# Fitting a nanobody to a bacterial amidohydrolase

The surface covered by this binder brings together a strand, the loop leading into it and the end of a neighbouring helix. It belongs to the target, a bacterial protein of the nicotinamide-nucleotide amidohydrolase family, and the binder is a nanobody of 121 residues. Every structure and outcome here comes from computational prediction, and none is measured.

Target sequence: MTIEQVLAEKLIAAGWTVAVAESCTGGGLGARITSVPGSSAYFTGGVISYSNAIKTGWLGVEASTIERDGAVSESVAGAMADGVRVRMKSDLGVGITGVAGPDGGSPLKPVGLVFIAVSIHGLIDARRCLFTGDRVAVRASAVETALQMLLAAVDSVHAKES

Starting nanobody: QVQLQESGGGLVQAGGSLRLSCAASGRTSSINIMGWFRQAPGKEREFVAAILVKGGFTNYADSVKGRFTISRDNAKNTVYLQMNSLKPEDTAVYYCAASIKYSRSSDYKYWGQGTQVTVSS

Predicted complex (target, then binder):
Amino acid sequence: MTIEQVLAEKLIAAGWTVAVAESCTGGGLGARITSVPGSSAYFTGGVISYSNAIKTGWLGVEASTIERDGAVSESVAGAMADGVRVRMKSDLGVGITGVAGPDGGSPLKPVGLVFIAVSIHGLIDARRCLFTGDRVAVRASAVETALQMLLAAVDSVHAKES
Amino acid sequence: QVQLQESGGGLVQAGGSLRLSCAASGRTSSINIMGWFRQAPGKEREFVAAILVKGGFTNYADSVKGRFTISRDNAKNTVYLQMNSLKPEDTAVYYCAASIKYSRSSDYKYWGQGTQVTVSS
């Protein structure tokens, strides 16, 4: 079974729902999750927050957090994850922000740097990743890691009481 | 029945650090979240930090982000609060709490007796 098929079974068994906030992955995570038939039972939706204005306006990420830490940061990924969870009224939220390349990197935030966060009802697990390869490879690695983090999050909780 | 016991409080100068501990005993398998709250004299009790018992998911009040770190030792059923860069406004009684629900703001069913933290200028 693929990871998204395993995730589907666990989400259905737990009675939990998930929403996604994507920047550099451009919707790739949502595409992977919804590739499983019946995903409407657990996938509520998402936001492609490609600009800072969308992060603040649609996800509630504080403008001061973006100013202090930059859009590519652990704090912004966490705020995106919890922001989308609240907006979409889901149990889980995912936030992805990073530098997919080939341009846009800096010494402090190089190409391949991606922060991925999962929120479980406001409790955050975040990961700083430095992926290798071109833009396609970085985006694909970020989506794969996000799916792994989601699976781990579902495994860390008891089934939702129905 | 779960019992929670805090330790590690005390007097510290501003800019200093303390580590609080909370040991859980009894039927701990039902606990999903452990957290810290604090109450200063004349003020309402406020949330400080929480951790999911499995998986290490955390949440922090805005006033402590970047300065405080919550962590857990699974083998000892113990949660820690590392408090760095302490300020006089951090002075409070700190309470350990545990919930059987999955929410930062969930009803916390079990509470410790509290440990005093005093930060002098």
């Amino acid at each position: 079974m693929t990871i998204e098929q395993v995730l589907a079974e666990k989400l259905i068994a737990a009675g939990w729902t998930v929403a996604v906030a994507e920047s550099c992955t451009g919707g790739g995570l949502g595409a992977r999750i919804t590739s499983v038939p019946g995903s409407s039972a657990y996938f509520t939706g998402g936001v492609i927050s490609y600009s800072n204005a969308i992060k603040t306006g649609w996800l509630g990420v504080e403008a001061s957090t973006i100013e202090r830490d930059g859009a590519v940061s652990e704090s912004v990924a966490g705020a995106m994850a919890d922001g989308v969870r609240v907006r979409m009224k889901s149990d889980l939220g995912v936030g992805i922000t990073g530098v997919a390349g080939p341009d846009g990197g800096s010494p402090l935030k190089p190409v391949g740097l991606v922060f991925i966060a999962v929120s479980i009802h406001g409790l955050i697990d975040a990961r700083r990743c430095l992926f290798t390869g071109d833009r396609v490879a970085v985006r694909a690695s970020a989506v794969e890691t996000a799916l792994q983090m989601l699976l781990a999050a579902v495994d860390s909780v008891h089934a939702k009481e129905s | 029945q779960v019992q929670l016991q805090e330790s590690g409080g005390g007097l510290v100068q501003a800019g200093g650090s303390l580590r609080l501990s909370c040991a859980a005993s009894g039927r701990t398998s039902s606990i999903n979240i452990m957290g810290w709250f604090r109450q200063a004299p004349g003020k309402e009790r406020e949330f400080v930090a929480a951790i999911l018992v499995k998986g290490g998911f955390t949440n922090y009040a805005d006033s402590v982000k970047g300065r405080f770190t919550i962590s857990r030792d699974n083998a000892k059923n113990t949660v820690y609060l590392q408090m760095n860069s302490l300020k006089p406004e951090d002075t409070a009684v700190y309470y350990c709490a545990a919930s059987i629900k999955y929410s930062r703001s969930s009803d916390y069913k079990y509470w410790g007796q509290g440990t005093q933290v005093t930060v002098s200028s």

Residues are numbered sequentially along each chain, without an antibody numbering scheme. All three binding loops reach the target. In CDR1, Asn32 meets target His158 and Ile33 meets target Leu123. In CDR2, Lys54 rests on target Ser156, while Phe57, Thr58 and Asn59 lie along the target's strand and loop. In CDR3, Tyr102 sits against target Trp16, Val157 and His158.

Each round changes the template, meaning the best nanobody so far.

## The helix end and the adjoining strand

Problem 1. Do glycine 56 to histidine and tyrosine 102 to valine strengthen the nanobody's predicted hold on the target?

Solution. Yes, predicted binding strengthens greatly, and this becomes the template. Val102 keeps tyrosine's contacts with target Trp16 and Val157 but gives up His158, to which binder Asn32 also loses a hydrogen bond. Binder Leu52 now settles against target Ser156 and Val157, while His56 only grazes the strand. The compact valine may let the nanobody seat better, although neither change is tested alone.

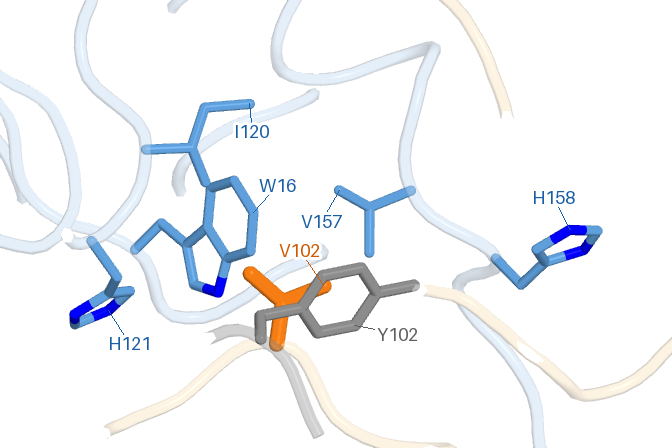
Tyrosine 102 to valine near target Trp16, Val157 and His158, with the old side chain gray, the new one orange and target residues blue. Dashes in these pictures mark polar contacts in a single prediction; a bond that most other predictions lack is treated as absent in the text.

Problem 2. Is predicted binding diminished in the variant with asparagine 32 to lysine and lysine 54 to arginine?

Solution. No; it is predicted to be enhanced, and both changes enter the template. Asn32 contacts target His158, whereas Lys32 hydrogen-bonds to the backbone of target Val157. Arg54 stays on target Ser156, and binder Leu52 and Arg104 pick up target Leu123 and His121, respectively. Long, positive side chains plausibly suit the exposed carbonyls at a helix end.

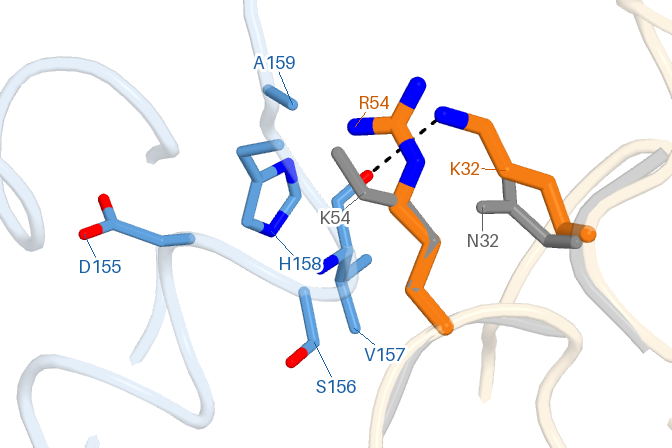
Lysine 54 to arginine and asparagine 32 to lysine beside target Ser156, Val157 and His158.

Problem 3. What happens to modelled binding with isoleucine 33 to arginine, leucine 52 to phenylalanine and glycine 55 to phenylalanine?

Solution. It is predicted to deteriorate sharply, so the template stands. In the template, Ile33 and Leu52 both lean on target Leu123, and Gly55 skims target Ser156. The variant cannot be placed reliably, so crowding or a misplaced charge is only a guess.

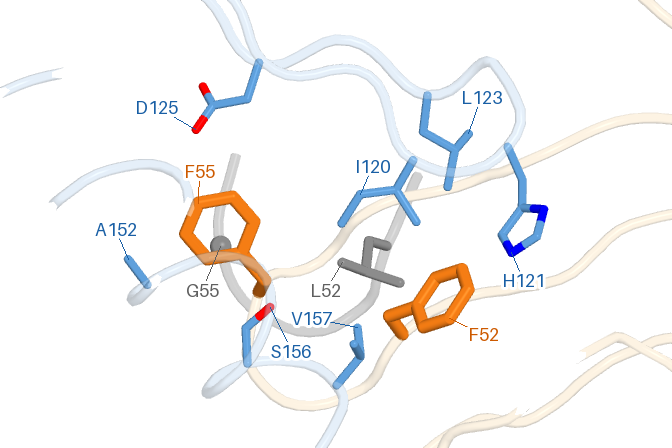
Leucine 52 and glycine 55, each to phenylalanine, with target Leu123, Ser156 and Val157.

Problem 4. Do lysine 32 to arginine, histidine 56 to phenylalanine and asparagine 59 to tyrosine tighten the computed grip?

Solution. No, computed binding gets much weaker, and the changes are dropped. Arg32 lacks lysine's hydrogen bond to target Val157. Phe56 and Tyr59 keep their predecessors' contacts, yet binder Ile33 and Leu52 both leave target Leu123. The bulkier residues may nudge the loops off this hydrophobic spot.

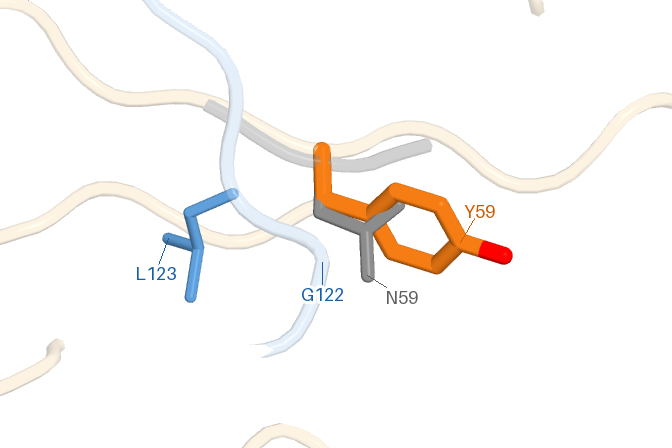
Asparagine 59 to tyrosine beside target Gly122 and Leu123.

## Around the rim of the interface

Problem 5. Is modelled binding diminished by serine 103 to asparagine and lysine 109 to aspartate, both in CDR3?

Solution. No, modelled binding is about the same, and the template is kept. Either residue at 103 only brushes target His121. Position 109 has no lasting contact before or after, which may be why reversing its charge is tolerated.

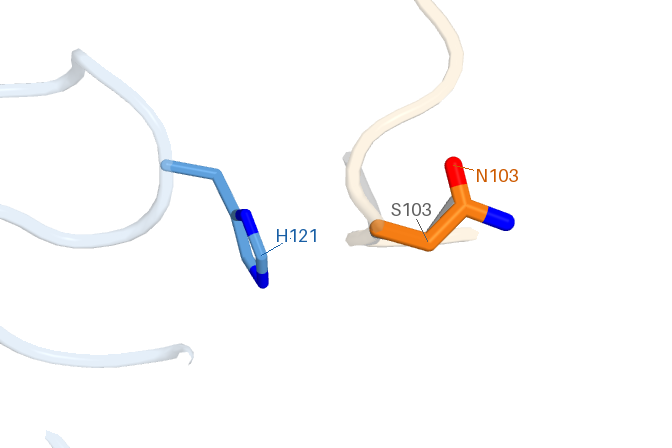
Serine 103 to asparagine next to target His121.

Problem 6. What happens to predicted binding when the nanobody carries isoleucine 33 to alanine and histidine 56 to glycine?

Solution. It is expected to deteriorate, and neither change is kept. Alanine seems too short to reach target Leu123 as isoleucine does, and binder Val102 loses target Trp16. Position 56 stays in light contact with the strand. A hydrogen bond gained between binder Asn59 and the backbone of target Gly122 apparently fails to compensate.

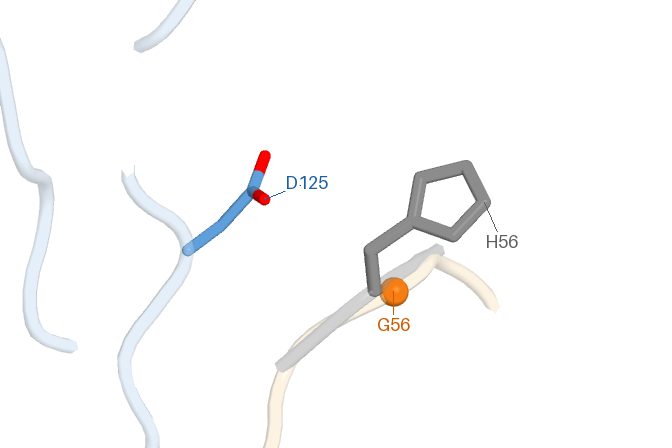
Histidine 56 to glycine near target Asp125.

Problem 7. Do arginine 54 to valine, histidine 56 to glycine and valine 102 to tyrosine strengthen the predicted hold?

Solution. No, predicted binding gets far weaker, and the template stays. Val54 keeps target Ser156 and adds Ala159, and Tyr102 gains a hydrogen bond to the backbone of target Val157. However, binder Lys32 loses its own bond there, and binder Leu52 leaves target Leu123 and Val157. This echoes the first round, suggesting that a large ring at 102 hinders packing nearby.

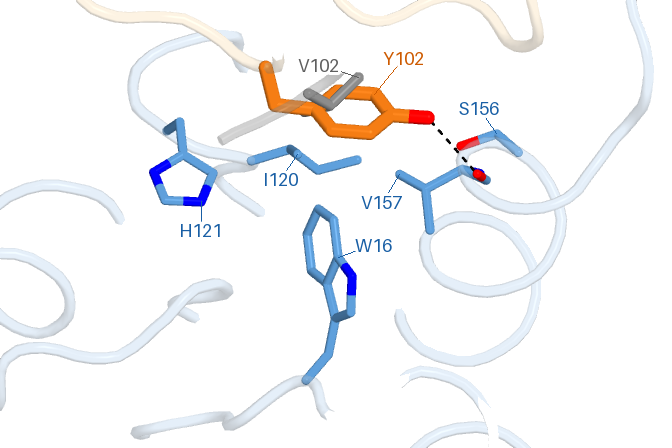
Valine 102 to tyrosine among target Trp16, His121 and Val157.

## Between strand and helix

Problem 8. Is computed binding diminished in the variant with leucine 52 to valine and phenylalanine 57 to isoleucine?

Solution. Yes, computed binding is greatly diminished, and the variant is set aside. In the template, Phe57 spans target Val118, Ile120, Leu123, Ile124, Asp125 and Ala153, while binder Leu52 bridges strand and helix. Smaller, branched replacements may underfill this largely hydrophobic groove, but there is no dependable pose to confirm it.

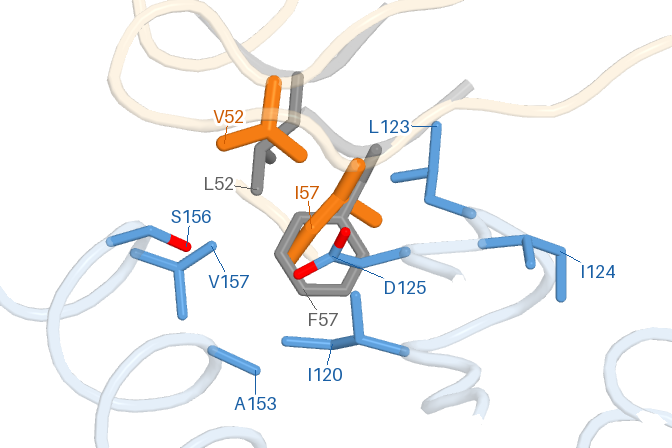
Phenylalanine 57 to isoleucine and leucine 52 to valine with target Ile120, Leu123 and Val157.

Problem 9. What happens to modelled binding with glycine 55 to tyrosine and phenylalanine 57 to lysine?

Solution. It is predicted to deteriorate severely, leaving the template in place. The new contacts are unknown because the complex is too uncertain. A charge in the groove that Phe57 fills would probably be costly, and tyrosine may not fit where glycine passes target Ser156.

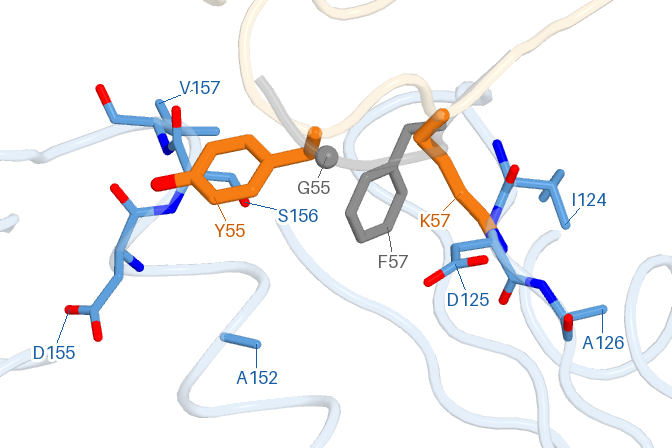
Phenylalanine 57 to lysine and glycine 55 to tyrosine, laid onto the template's pose near target Ile124, Asp125 and Ser156.

Problem 10. Do phenylalanine 57 to tyrosine and serine 103 to arginine strengthen predicted binding?

Solution. No, predicted binding stays roughly where it is, as does the template. Tyr57 keeps phenylalanine's contacts except target Val118, and Arg103, like serine, merely grazes target His121. Retaining the aromatic ring appears to preserve most of the fit.

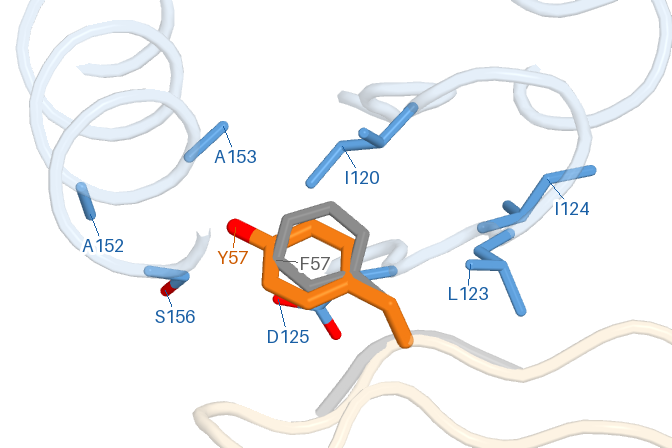
Phenylalanine 57 to tyrosine against target Ile120, Leu123, Asp125 and Ala153.

## The His121 loop of the target

Problem 11. Is modelled binding diminished by serine 99 to isoleucine, isoleucine 100 to threonine and serine 103 to asparagine?

Solution. No; modelled binding is enhanced, and these CDR3 changes join the template. Ile99 rests on target His121, where serine has no steady contact. Position 100 stays off the target, and Asn103 lightly touches target Trp16 and Asp91 as well as His121. Binder Ile33 gains target His121, binder Ala50 gains target Leu123, and binder Arg54 hydrogen-bonds to the backbone of target Ser156. Binder Leu52 and Arg104 release target Leu123 and His121. Since Asn103 brings no evident gain in round 5, the added packing by Ile99 is the likeliest cause, though it is not isolated.

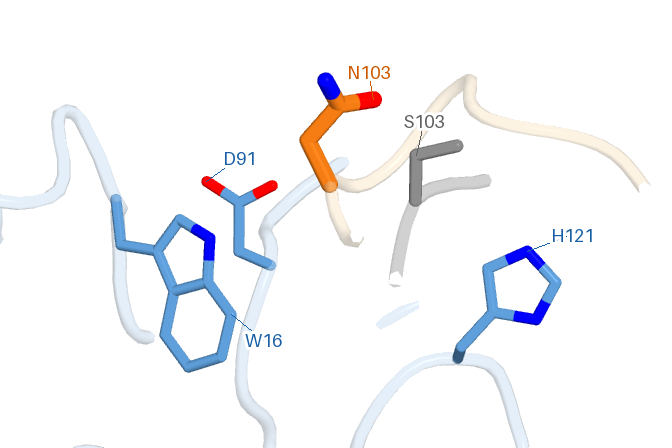
Serine 103 to asparagine near target Trp16, Asp91 and His121.

## The strand edge and its flanks

Problem 12. What happens to computed binding with histidine 56 to tyrosine and phenylalanine 57 to leucine?

Solution. It is expected to deteriorate greatly, so both changes are discarded. Tyr56 packs against target Asp125 and hydrogen-bonds to it, going beyond histidine's light touch. But Leu57 falls short of target Val118 and Ala153, and binder Arg54 loses its backbone bond. A new polar contact seemingly cannot repay a less well filled groove.

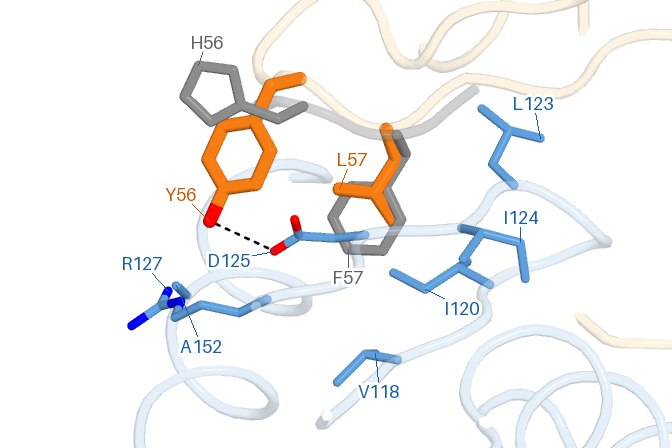
Phenylalanine 57 to leucine and histidine 56 to tyrosine with target Val118, Leu123 and Asp125.

Problem 13. Do leucine 52 to lysine, threonine 58 to leucine and serine 106 to alanine strengthen the modelled hold?

Solution. No, modelled binding gets much weaker, and the template remains. Positions 58 and 106 keep their hydrogen bonds to target Ile124 and His121, which use the binder's backbone. Lys52 trades target Val157 for Ile120 and Leu123, putting a charge beside hydrophobic residues, a likely penalty. Binder Arg54 also loses its bond, and binder Asn59 leaves target Leu123.

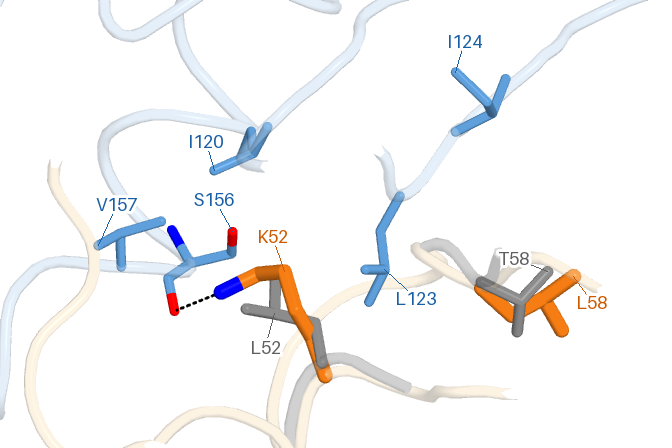
Leucine 52 to lysine and threonine 58 to leucine near target Ile120, Leu123, Ile124 and Val157.

Problem 14. Is predicted binding diminished in the variant with arginine 54 to lysine and serine 106 to leucine?

Solution. Yes, predicted binding is diminished, and the template is unchanged. Lys54 touches target Ser156 without arginine's hydrogen bond, and Leu106 swaps a hydrogen bond to target His121 for packing. Binder Lys32 loses its bond too, while binder Ile33 and Ala50 lose target His121 and Leu123. Such scattered losses suggest a shift in seating, which either change could cause.

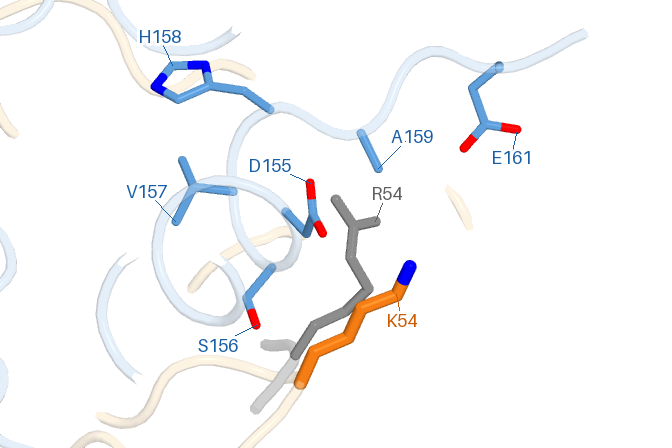
Arginine 54 to lysine beside target Asp155, Ser156 and Val157.

Problem 15. What happens to modelled binding when the nanobody carries phenylalanine 57 to tyrosine and isoleucine 99 to phenylalanine?

Solution. It is predicted to deteriorate steeply, and the template stands. Tyr57 keeps the groove contacts, but Phe99 loses isoleucine's hold on target His121. The round 11 gains at binder Ile33, Ala50 and Arg54 vanish, although binder Leu52 regains target Leu123. Because Tyr57 is tolerated in round 10, suspicion falls on the bulk of Phe99.

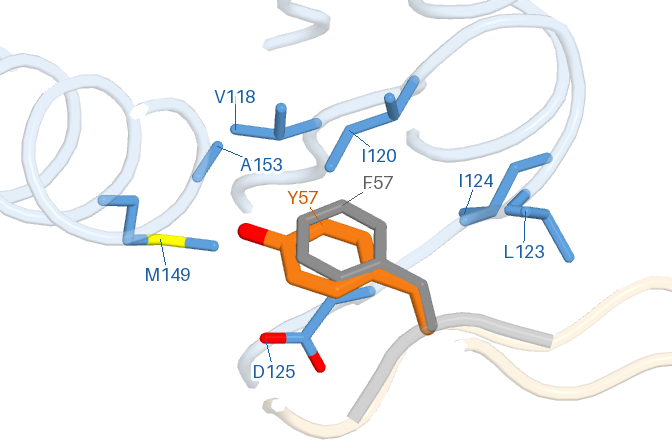
Phenylalanine 57 to tyrosine among target Val118, Ile120, Leu123 and Ala153.

Problem 16. Do phenylalanine 57 to leucine, threonine 58 to proline and asparagine 59 to arginine tighten the predicted grip?

Solution. No, predicted binding gets far weaker, and none is kept. Leu57 misses target Val118, Ile120 and Ala153. Proline, which has no amide hydrogen, loses the backbone pairing with target Ile124. Arg59 forfeits the hydrogen bond to target Gly122 and approaches the like charge of target Arg85. Binder Val102 gains target His121, but binder Ala50's packing and Arg54's bond are lost. Any of the changes could contribute.

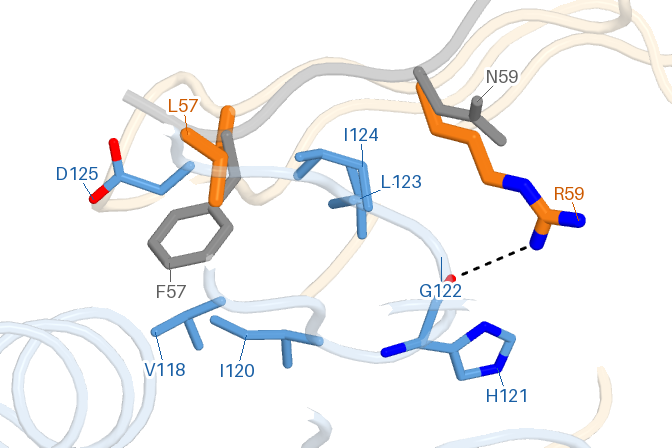
Phenylalanine 57 to leucine and asparagine 59 to arginine along target Ile120, Gly122, Leu123 and Ile124.

## The whole interface

The best design is the template from round 11, predicted to bind far better than the start, with a confidently modelled interface. It carries Lys32, Arg54, His56, Ile99, Thr100, Val102 and Asn103.

Final nanobody: QVQLQESGGGLVQAGGSLRLSCAASGRTSSIKIMGWFRQAPGKEREFVAAILVRGHFTNYADSVKGRFTISRDNAKNTVYLQMNSLKPEDTAVYYCAAITKVNRSSDYKYWGQGTQVTVSS

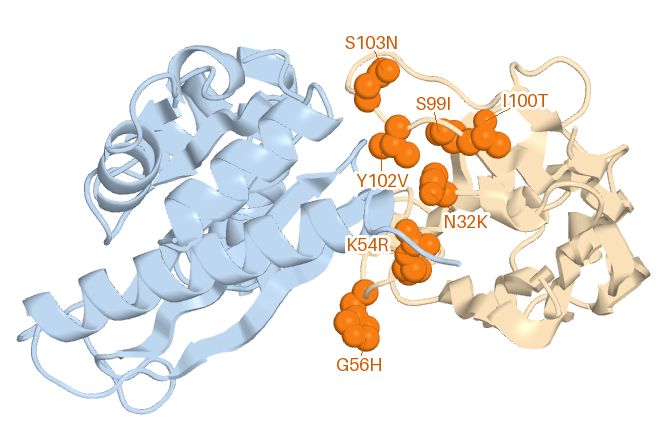
The final complex, with the target pale blue, the binder pale orange and side chains that differ from the start as orange spheres.

The predictions favor an aromatic ring at binder position 57, between the target's strand and helix, with backbone pairing from Thr58 to target Ile124. Around it they favor moderately sized hydrophobic side chains at 33, 52, 99 and 102, covering target Leu123, His121, Val157 and Trp16. At the helix end, they favor binder Lys32 and Arg54 as hydrogen-bond donors to the target's backbone.

Because changes come in groups, the cautions are inferences. The predictions argue against charge at binder positions 33, 52 or 57, an aliphatic residue at 57, proline at 58, and large rings at 55, 99 or 102.